# Mutating an antibody Fv against a DUF2922 protein

The binder covers a surface built from a helix, neighbouring strands and loops, where hydrophobic side chains lie among charged and polar ones. This surface belongs to a DUF2922 domain-containing protein from Negativicutes.

Target sequence: MAKTLEMVFRNTSGKEVTLNVADPKENLTLAEVKVIMQDIVAKNIFTSKTGDFAQVVEARMTSKDTAVLA

Starting antibody Fv: VH: QVQLQQSGPRLVRPSQTLSLTCAISGDSVSSSSIIWSWIRQSPSRGLEWLGRTKLGSRWEDDYAVSVKSRITVNPDTSRNQFTLQLNSVTPEDTALYYCARPDSDIETLNWAFDYWGQGTLVTVSS VL: QSALTQPASVSGSPGQSITISCTGTSSDVGLFIGISWYQQHPDKAPKVLLYEVSKRPSGVSSRFSGSKSGNTASLTISGLQAEDQADYHCSSFSLSRGDVFGGGTKLTVL

Structure prediction before any mutation:
Amino acid sequence: MAKTLEMVFRNTSGKEVTLNVADPKENLTLAEVKVIMQDIVAKNIFTSKTGDFAQVVEARMTSKDTAVLA
Amino acid sequence: QVQLQQSGPRLVRPSQTLSLTCAISGDSVSSSSIIWSWIRQSPSRGLEWLGRTKLGSRWEDDYAVSVKSRITVNPDTSRNQFTLQLNSVTPEDTALYYCARPDSDIETLNWAFDYWGQGTLVTVSS
Amino acid sequence: QSALTQPASVSGSPGQSITISCTGTSSDVGLFIGISWYQQHPDKAPKVLLYEVSKRPSGVSSRFSGSKSGNTASLTISGLQAEDQADYHCSSFSLSRGDVFGGGTKLTVL
Repeated sequence: MAKTLEMVFRNTSGKEVTLNVADPKENLTLAEVKVIMQDIVAKNIFTSKTGDFAQVVEARMTSKDTAVLA
Repeated sequence: QVQLQQSGPRLVRPSQTLSLTCAISGDSVSSSSIIWSWIRQSPSRGLEWLGRTKLGSRWEDDYAVSVKSRITVNPDTSRNQFTLQLNSVTPEDTALYYCARPDSDIETLNWAFDYWGQGTLVTVSS
Repeated sequence: QSALTQPASVSGSPGQSITISCTGTSSDVGLFIGISWYQQHPDKAPKVLLYEVSKRPSGVSSRFSGSKSGNTASLTISGLQAEDQADYHCSSFSLSRGDVFGGGTKLTVL
């Protein structure tokens, strides 16, 4: 089972930008993720084609299962 | 299409300032989605990121703690280049210096350094 | 001491598979934001093999694959070939340290 943490930000153009973390550590809490996302915005060291990260929107955990069919 | 061409001295004396230039073609140093970086490589420390500059609402810099007191990275929009200045060098600053930029993609956030200069081997010696 | 730990060397014979590990030491490195792998032949600049743990840029062979579990990322090279003999570097973005690199791994093809 592959898991991805999706950290969704809004950039300075008002568009949503998602930072993906593959296979995040177990027992990662919303509080921990929120602190990390706020630091990413505050440090302003990431960017996207349409602007810098400006605002935390949400965090999602996405799971994917793949089965080989016979 | 994007090319980074380095220039600068190959021998610098201890206590002097190391200055290197990275000229950009096929892109603009003032592109708002691009981070312009300096990385060096030595046998004892391997690859070492030194610092970067980018254009947000203004030029913003970030430097590695190990060199923060001695480093400046400067963009030059009129010449479409950016420079490294490292003050008070010692023989431990002897290394192969690269300028580099990562690709940035709003859908995947590619953090890998996709474009590298040719490298400049700088020797710090008496 | 690198913030990312790699074995100093690995070796393999043509046709075999080998794996190179990259282990982080802090919580922001433990999230492995921006995990990438580079191949570097002598006297050449590093070349990106993988980014975002497992994504391959156009032109990189599918023999190179990547994975991550917790604080450890792995590069696997299958069907080892003589031209794979090179240095391999992992990298990550650390909120506290900026871009960080592993110490590098020398791969010898026997």

Binder residues carry H: for the heavy chain or L: for the light chain, and unprefixed residues are the target's. Numbering is sequential along each chain. All structures, and all verdicts on binding, are computed rather than measured. Each mutant is made from and compared with the reference, the best design so far.

## Mutant 1

Q: With H:tryptophan 111 to phenylalanine, L:serine 94 to valine and L:leucine 95 to isoleucine, would you expect a stronger or weaker binder?

A: Neither; predicted binding is comparable, so the start remains the reference. In CDR-H3, phenylalanine rests on Phe46 as tryptophan does. In CDR-L3, L:Ile95 keeps the Ile40 contact and backbone hydrogen bond to Lys43 while adding Ile36 and Asp39. Neither residue at L:94 steadily engages the target. Similar hydrophobic side chains seem to do similar work here.

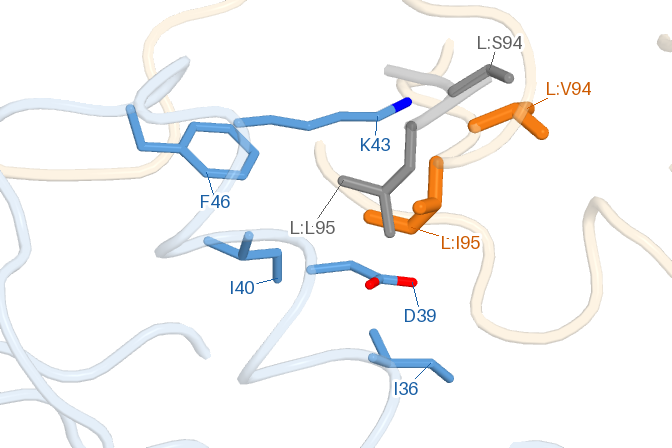
L:leucine 95 to isoleucine and L:serine 94 to valine, with old side chains gray, new ones orange, and target Ile36, Asp39, Ile40, Lys43 and Phe46 blue. Each close-up shows one of several predicted models, with close polar atoms joined by dashes; the text follows the consensus of the predictions, so the two can differ.

## Mutant 2

Q: In which direction do H:serine 33 to aspartate, H:glycine 56 to glutamate and H:serine 104 to isoleucine push predicted binding?

A: Downward. In the reference, H:Ser33 lies against Lys49, H:Ser104 grazes it, and H:Gly56 brushes Asp52. A glutamate might repel Asp52, but the mutant cannot be placed reliably on the target, so the cause stays open.

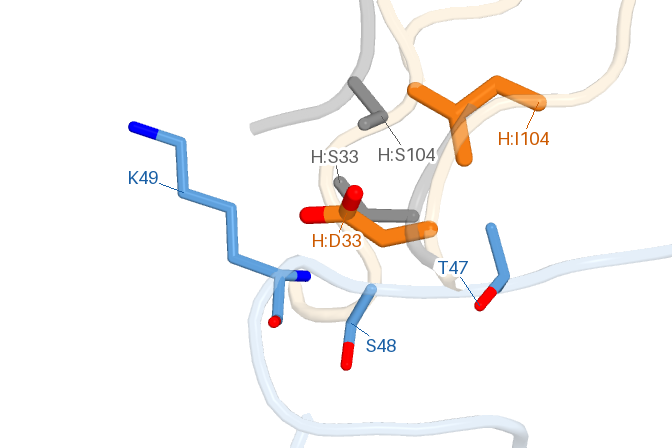
H:serine 33 to aspartate and H:serine 104 to isoleucine, overlaid on the reference pose beside Thr47, Ser48 and Lys49.

## Mutant 3

Q: Is the H:serine 32 to histidine mutant predicted to be a weaker or stronger partner?

A: Apparently neither. This CDR-H1 position gives up its backbone hydrogen bond to Thr47 for a glancing contact with Lys49, and H:Ser33 stops leaning on Lys49. The lost contacts probably contribute little.

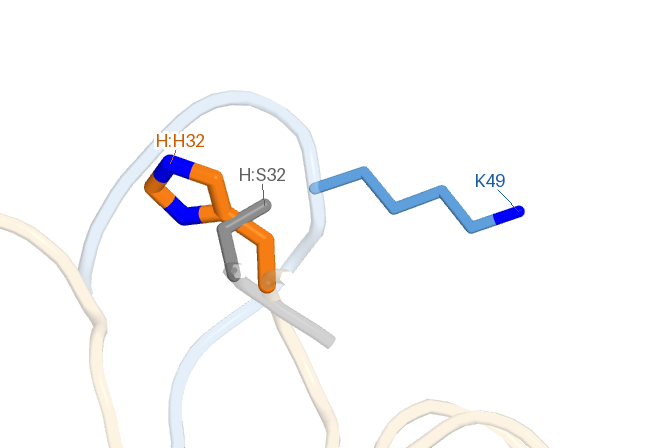
H:serine 32 to histidine near Lys49, with the reference laid onto the new pose.

## Mutant 4

Q: Does H:isoleucine 34 to alanine enhance modelled binding?

A: No, it is essentially unaltered. The CDR-H1 isoleucine only skims Thr47, and alanine has no lasting contact, so trimming it seems to cost little. Elsewhere, H:Glu60 settles against Asn44 and L:Ile33 against Val21, while H:Lys54 loses its bond to the Asn44 backbone.

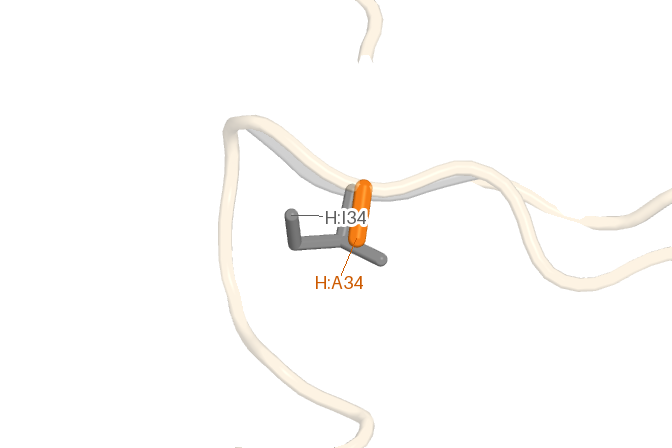
H:isoleucine 34 to alanine, with the reference laid onto the new pose.

## Mutant 5

Q: What is the impact of H:lysine 54 to glycine, H:aspartate 105 to tyrosine and H:leucine 109 to alanine on computed binding strength?

A: It is about the same. Glycine removes the CDR-H2 lysine's salt bridge with Asp52 and hydrogen bonds to the Asn44 and Phe46 backbones. Alanine forfeits leucine's packing against Leu19 and Phe53. The pose shifts, with H:Tyr105 lying along Thr47, Ser48 and Lys49 and H:Ile106 reaching Leu19, which may offset the losses.

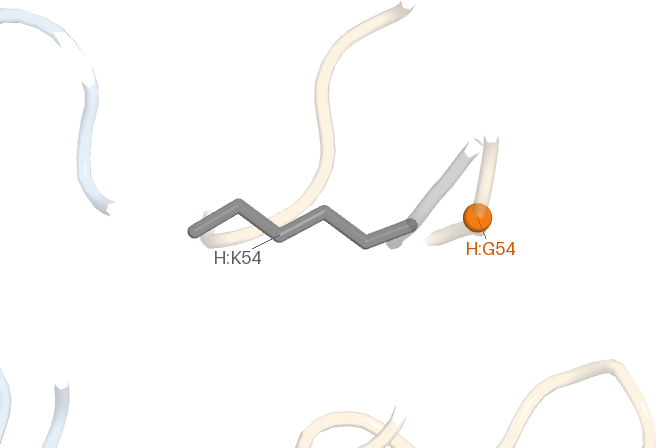
H:lysine 54 to glycine, with the reference superimposed on the new pose.

## Mutant 6

Q: True or false: H:tryptophan 111 to isoleucine strengthens predicted binding.

A: False; it is essentially unchanged. Isoleucine still meets Phe46, while H:Lys54 and H:Glu60 add contacts with Asn44. A hydrophobic side chain appears sufficient here, even without an aromatic ring.

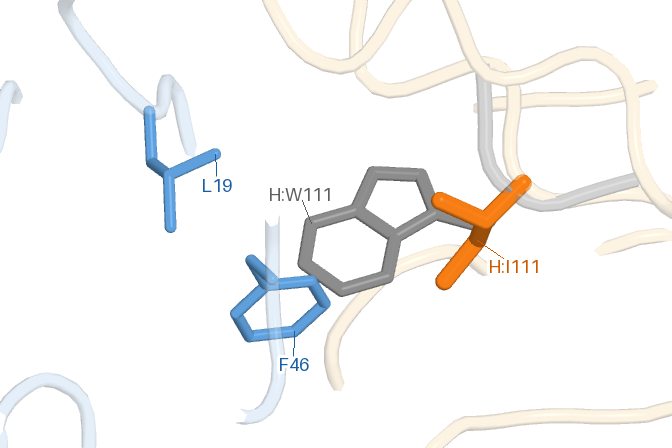
H:tryptophan 111 to isoleucine beside Leu19 and Phe46.

## Mutant 7

Q: If H:serine 32 were changed to asparagine, would you expect a stronger or weaker binder?

A: Neither; the prediction is comparable to before. The backbone hydrogen bond to Thr47 disappears and asparagine finds no stable partner, while H:Lys54 gains a bond to Asn44. As with histidine, the serine looks dispensable.

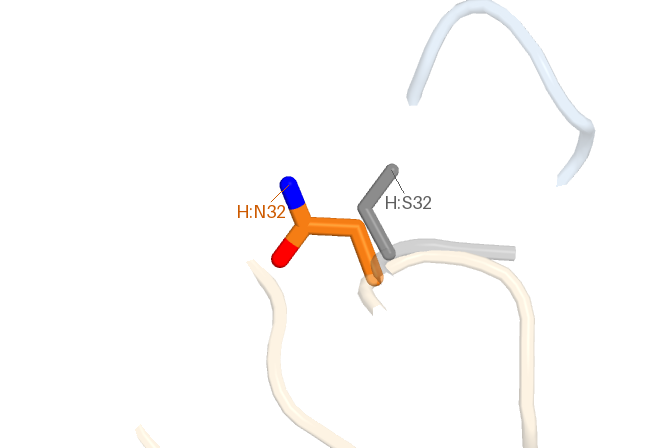
The site of H:serine 32 to asparagine.

## Mutant 8

Q: In which direction does H:lysine 54 to serine push computed binding?

A: Nowhere; it stays put. The short serine loses the lysine's hold on Asn44, Ile45, Phe46 and Asp52. In the shifted pose, H:Arg58 forms a salt bridge with Asp52 and H:Ile106 meets Phe46. A nearby positive charge may be standing in for the lysine.

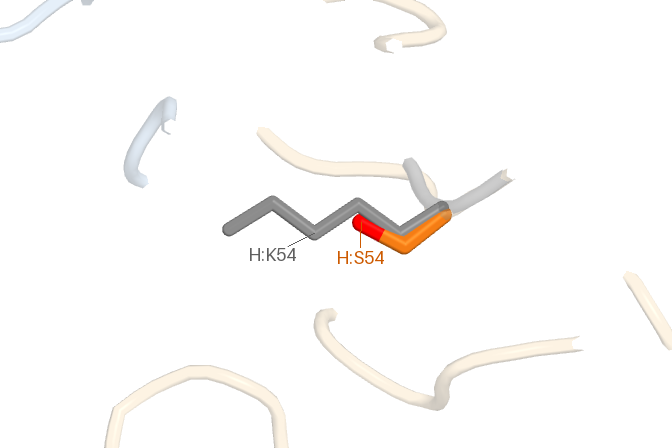
H:lysine 54 to serine, with the reference laid onto the new pose.

## Mutant 9

Q: Do H:serine 32 to glutamine, H:arginine 52 to tryptophan and H:isoleucine 106 to tryptophan make a weaker or stronger predicted partner?

A: Apparently neither. H:Gln32 loses the bond to Thr47. Where arginine grazes Ile45, H:Trp52 grazes Lys43 through Ile45, and H:Trp106 exchanges packing against Ser48 for a light touch on Lys49. Neither large ring packs firmly on the target, which may explain why the bulk brings nothing.

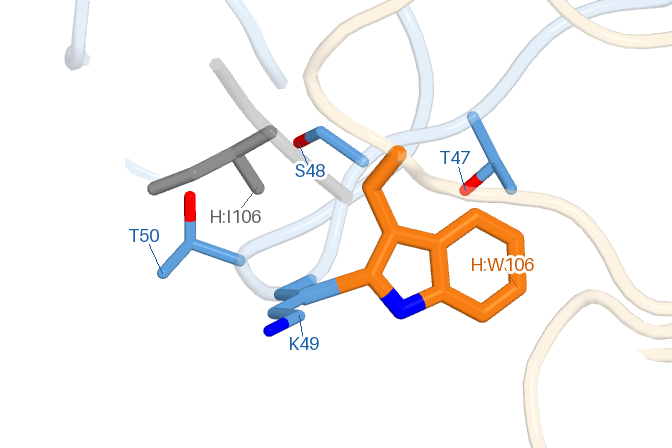
H:isoleucine 106 to tryptophan with Thr47, Ser48, Lys49 and Thr50.

## Mutant 10

Q: Does H:proline 102 to leucine enhance modelled binding?

A: Yes, greatly, and this mutant becomes the reference. Neither side chain has a steady target contact, so the effect looks indirect. Nearby in CDR-H3, H:Ser104 gains a backbone-to-backbone hydrogen bond with Thr47. H:Asp62 also forms a salt bridge with Lys43 and H:Glu60 meets Asn44, while H:Ser33 leaves Lys49. Proline restricts backbone geometry and lacks an amide hydrogen, so replacing it plausibly lets CDR-H3 align with the target's loop.

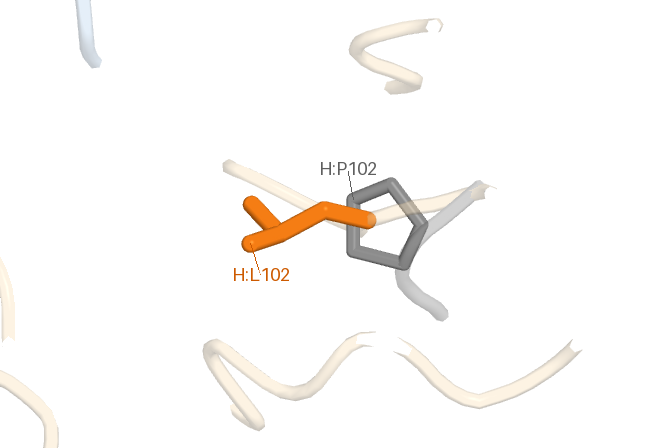
H:proline 102 to leucine, with the earlier binder laid onto the new pose.

## Mutant 11

Q: What is the impact of H:isoleucine 35 to leucine on predicted binding strength?

A: It decreases. Both CDR-H1 side chains only brush Ile45, so local contacts do not explain the drop. The losses are in the light chain: L:Asp28 leaves Ile36, L:Ile33 leaves Met7, and L:Gly70 loses its backbone bond with Asp23. The altered branching may disturb how the Fv sits.

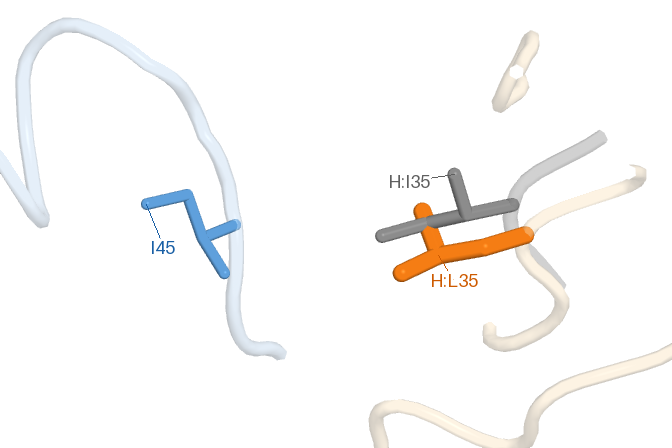
H:isoleucine 35 to leucine next to Ile45.

## Mutant 12

Q: True or false: L:aspartate 28 to leucine, L:phenylalanine 93 to tyrosine and L:leucine 95 to lysine together strengthen computed binding.

A: False; it gets far weaker. L:Leu28 loses the aspartate's contact with Ile36. L:Tyr93 keeps Ile45 and hydrogen-bonds to Asp39, but gives up Ile40 and Phe46. L:Lys95 lies against Val35 and Asp39, losing Ile36, Ile40 and the backbone bond to Lys43. Polar groups probably suit this hydrophobic patch poorly, though this mutant cannot apportion the blame.

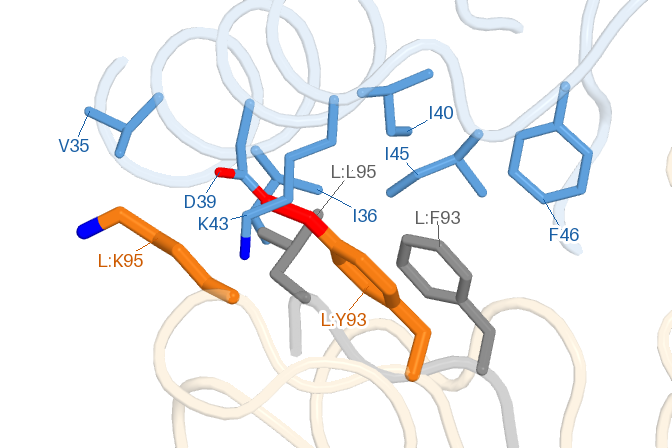
L:leucine 95 to lysine and L:phenylalanine 93 to tyrosine among Val35, Ile36, Asp39, Ile40, Lys43, Ile45 and Phe46.

## Mutant 13

Q: With L:leucine 95 to lysine alone, would you expect a stronger or weaker binder?

A: Weaker, by prediction. Leucine covers Ile36, Asp39 and Ile40 on the helix and bonds through its backbone to Lys43, whereas lysine retains only Ile36. L:Phe93 also loses Phe46. Since isoleucine is tolerated in mutant 1, this site seems to prefer a branched hydrophobic residue to a charged one. The steeper fall in mutant 12 suggests further harm from its other mutations.

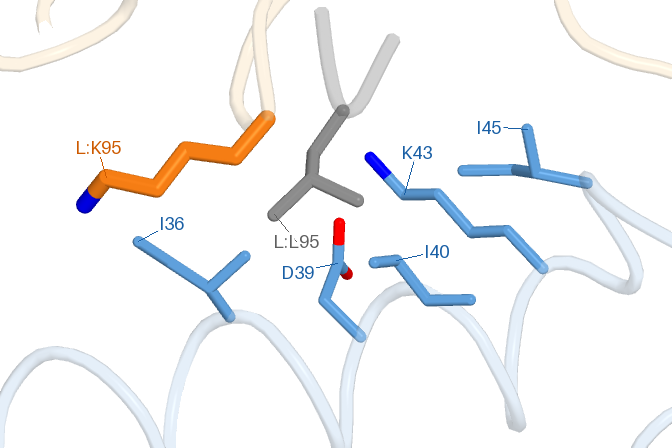
L:leucine 95 to lysine with Ile36, Asp39, Ile40, Lys43 and Ile45.

## Mutant 14

Q: In which direction do H:isoleucine 106 to leucine, L:serine 27 to glycine and L:aspartate 28 to glycine push modelled binding?

A: Sharply downward. H:Leu106 keeps Phe53 and adds Leu19 and Phe46, but the backbone bonds from H:106 and H:Ser104 to Thr47 vanish. In CDR-L1, the glycines lose the aspartate's packing against Ile36 and the serine's faint contacts with Lys25, Glu32 and Ile36. Lost backbone pairing and a floppier CDR-L1 could both contribute.

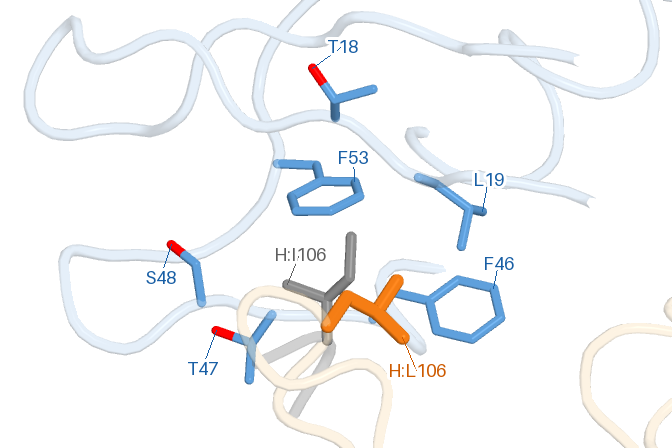
H:isoleucine 106 to leucine with Thr18, Leu19, Phe46, Thr47, Ser48 and Phe53.

## Mutant 15

Q: Do H:isoleucine 34 to alanine, H:tryptophan 111 to leucine and L:aspartate 99 to isoleucine make a weaker or stronger predicted partner?

A: Stronger, it appears, and all three pass into the new reference. H:34 stays off the target, and H:Leu111 preserves tryptophan's contacts with Ile45 and Phe46. In CDR-L3, L:Ile99 reaches Ile45, where aspartate has no steady contact. H:Ile35 also closes onto Ile45, and H:Arg52 bonds to the Lys43 backbone, although the H:Asp62 salt bridge and some CDR-L1 packing are lost. Better hydrophobic enclosure of Ile45 is a plausible cause, but no single mutation can take the credit.

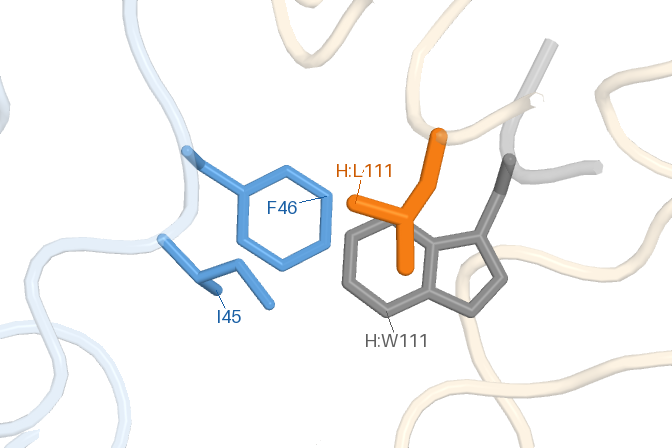
H:tryptophan 111 to leucine beside Ile45 and Phe46.

## Mutant 16

Q: Does H:isoleucine 106 to tryptophan enhance this reference's predicted binding?

A: No, it reduces it greatly. Tryptophan keeps Phe46, Phe53 and the backbone bond with Thr47, and adds Thr18, Leu19 and Ser48. However, H:Lys54 loses its hydrogen bonds to Asn44, and H:Asp105 comes off Thr47. Mutant 9 tolerates the same mutation, with other changes and H:Pro102 still present. Perhaps the more closely paired loop now cannot house the ring without disturbing its neighbours.

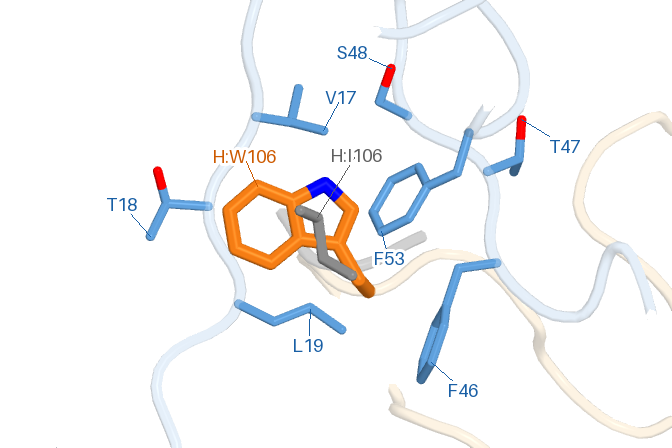
H:isoleucine 106 to tryptophan among Val17, Thr18, Leu19, Phe46, Thr47, Ser48 and Phe53.

## The best design and what the target favors

Mutant 15 is the best overall, predicted to bind far better than the start, with moderate confidence in its modelled interface. It carries H:isoleucine 34 to alanine, H:proline 102 to leucine, H:tryptophan 111 to leucine and L:aspartate 99 to isoleucine.

Final sequence: VH: QVQLQQSGPRLVRPSQTLSLTCAISGDSVSSSSAIWSWIRQSPSRGLEWLGRTKLGSRWEDDYAVSVKSRITVNPDTSRNQFTLQLNSVTPEDTALYYCARLDSDIETLNLAFDYWGQGTLVTVSS VL: QSALTQPASVSGSPGQSITISCTGTSSDVGLFIGISWYQQHPDKAPKVLLYEVSKRPSGVSSRFSGSKSGNTASLTISGLQAEDQADYHCSSFSLSRGIVFGGGTKLTVL

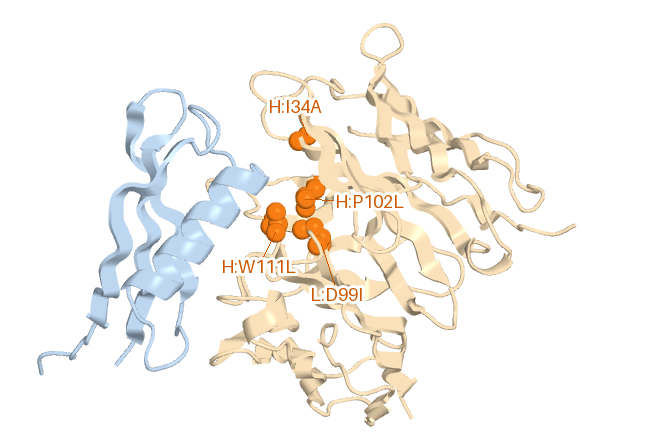
The final complex, with the target pale blue, the binder pale orange and side chains that differ from the start as orange spheres.

The predictions favor a CDR-H3 that pairs backbone to backbone with Thr47 through H:Ser104 and H:Ile106, apparently helped by leucine in place of proline at H:102. They also favor hydrophobic cover for Ile45 and Phe46, shared among H:Ile35, H:Leu111, L:Ile33, L:Phe93 and L:Ile99, with no need for an aromatic ring at H:111. On the helix, L:Leu31 and L:Leu95 supply aliphatic packing against Ile36.

Polar partners complete the interface: H:Lys54 and H:Glu60 at Asn44, H:Lys54 at Asp52, and H:Asp105 and H:Glu107 at Lys49. In the starting design, at least, H:Lys54 is replaceable, as is H:Ser32.

The predictions argue against lysine at L:95, leucine at H:35, and tryptophan at H:106 once the loop is paired. They favor preserving the hydrogen bonds to the target's loop over adding side-chain contacts at their expense.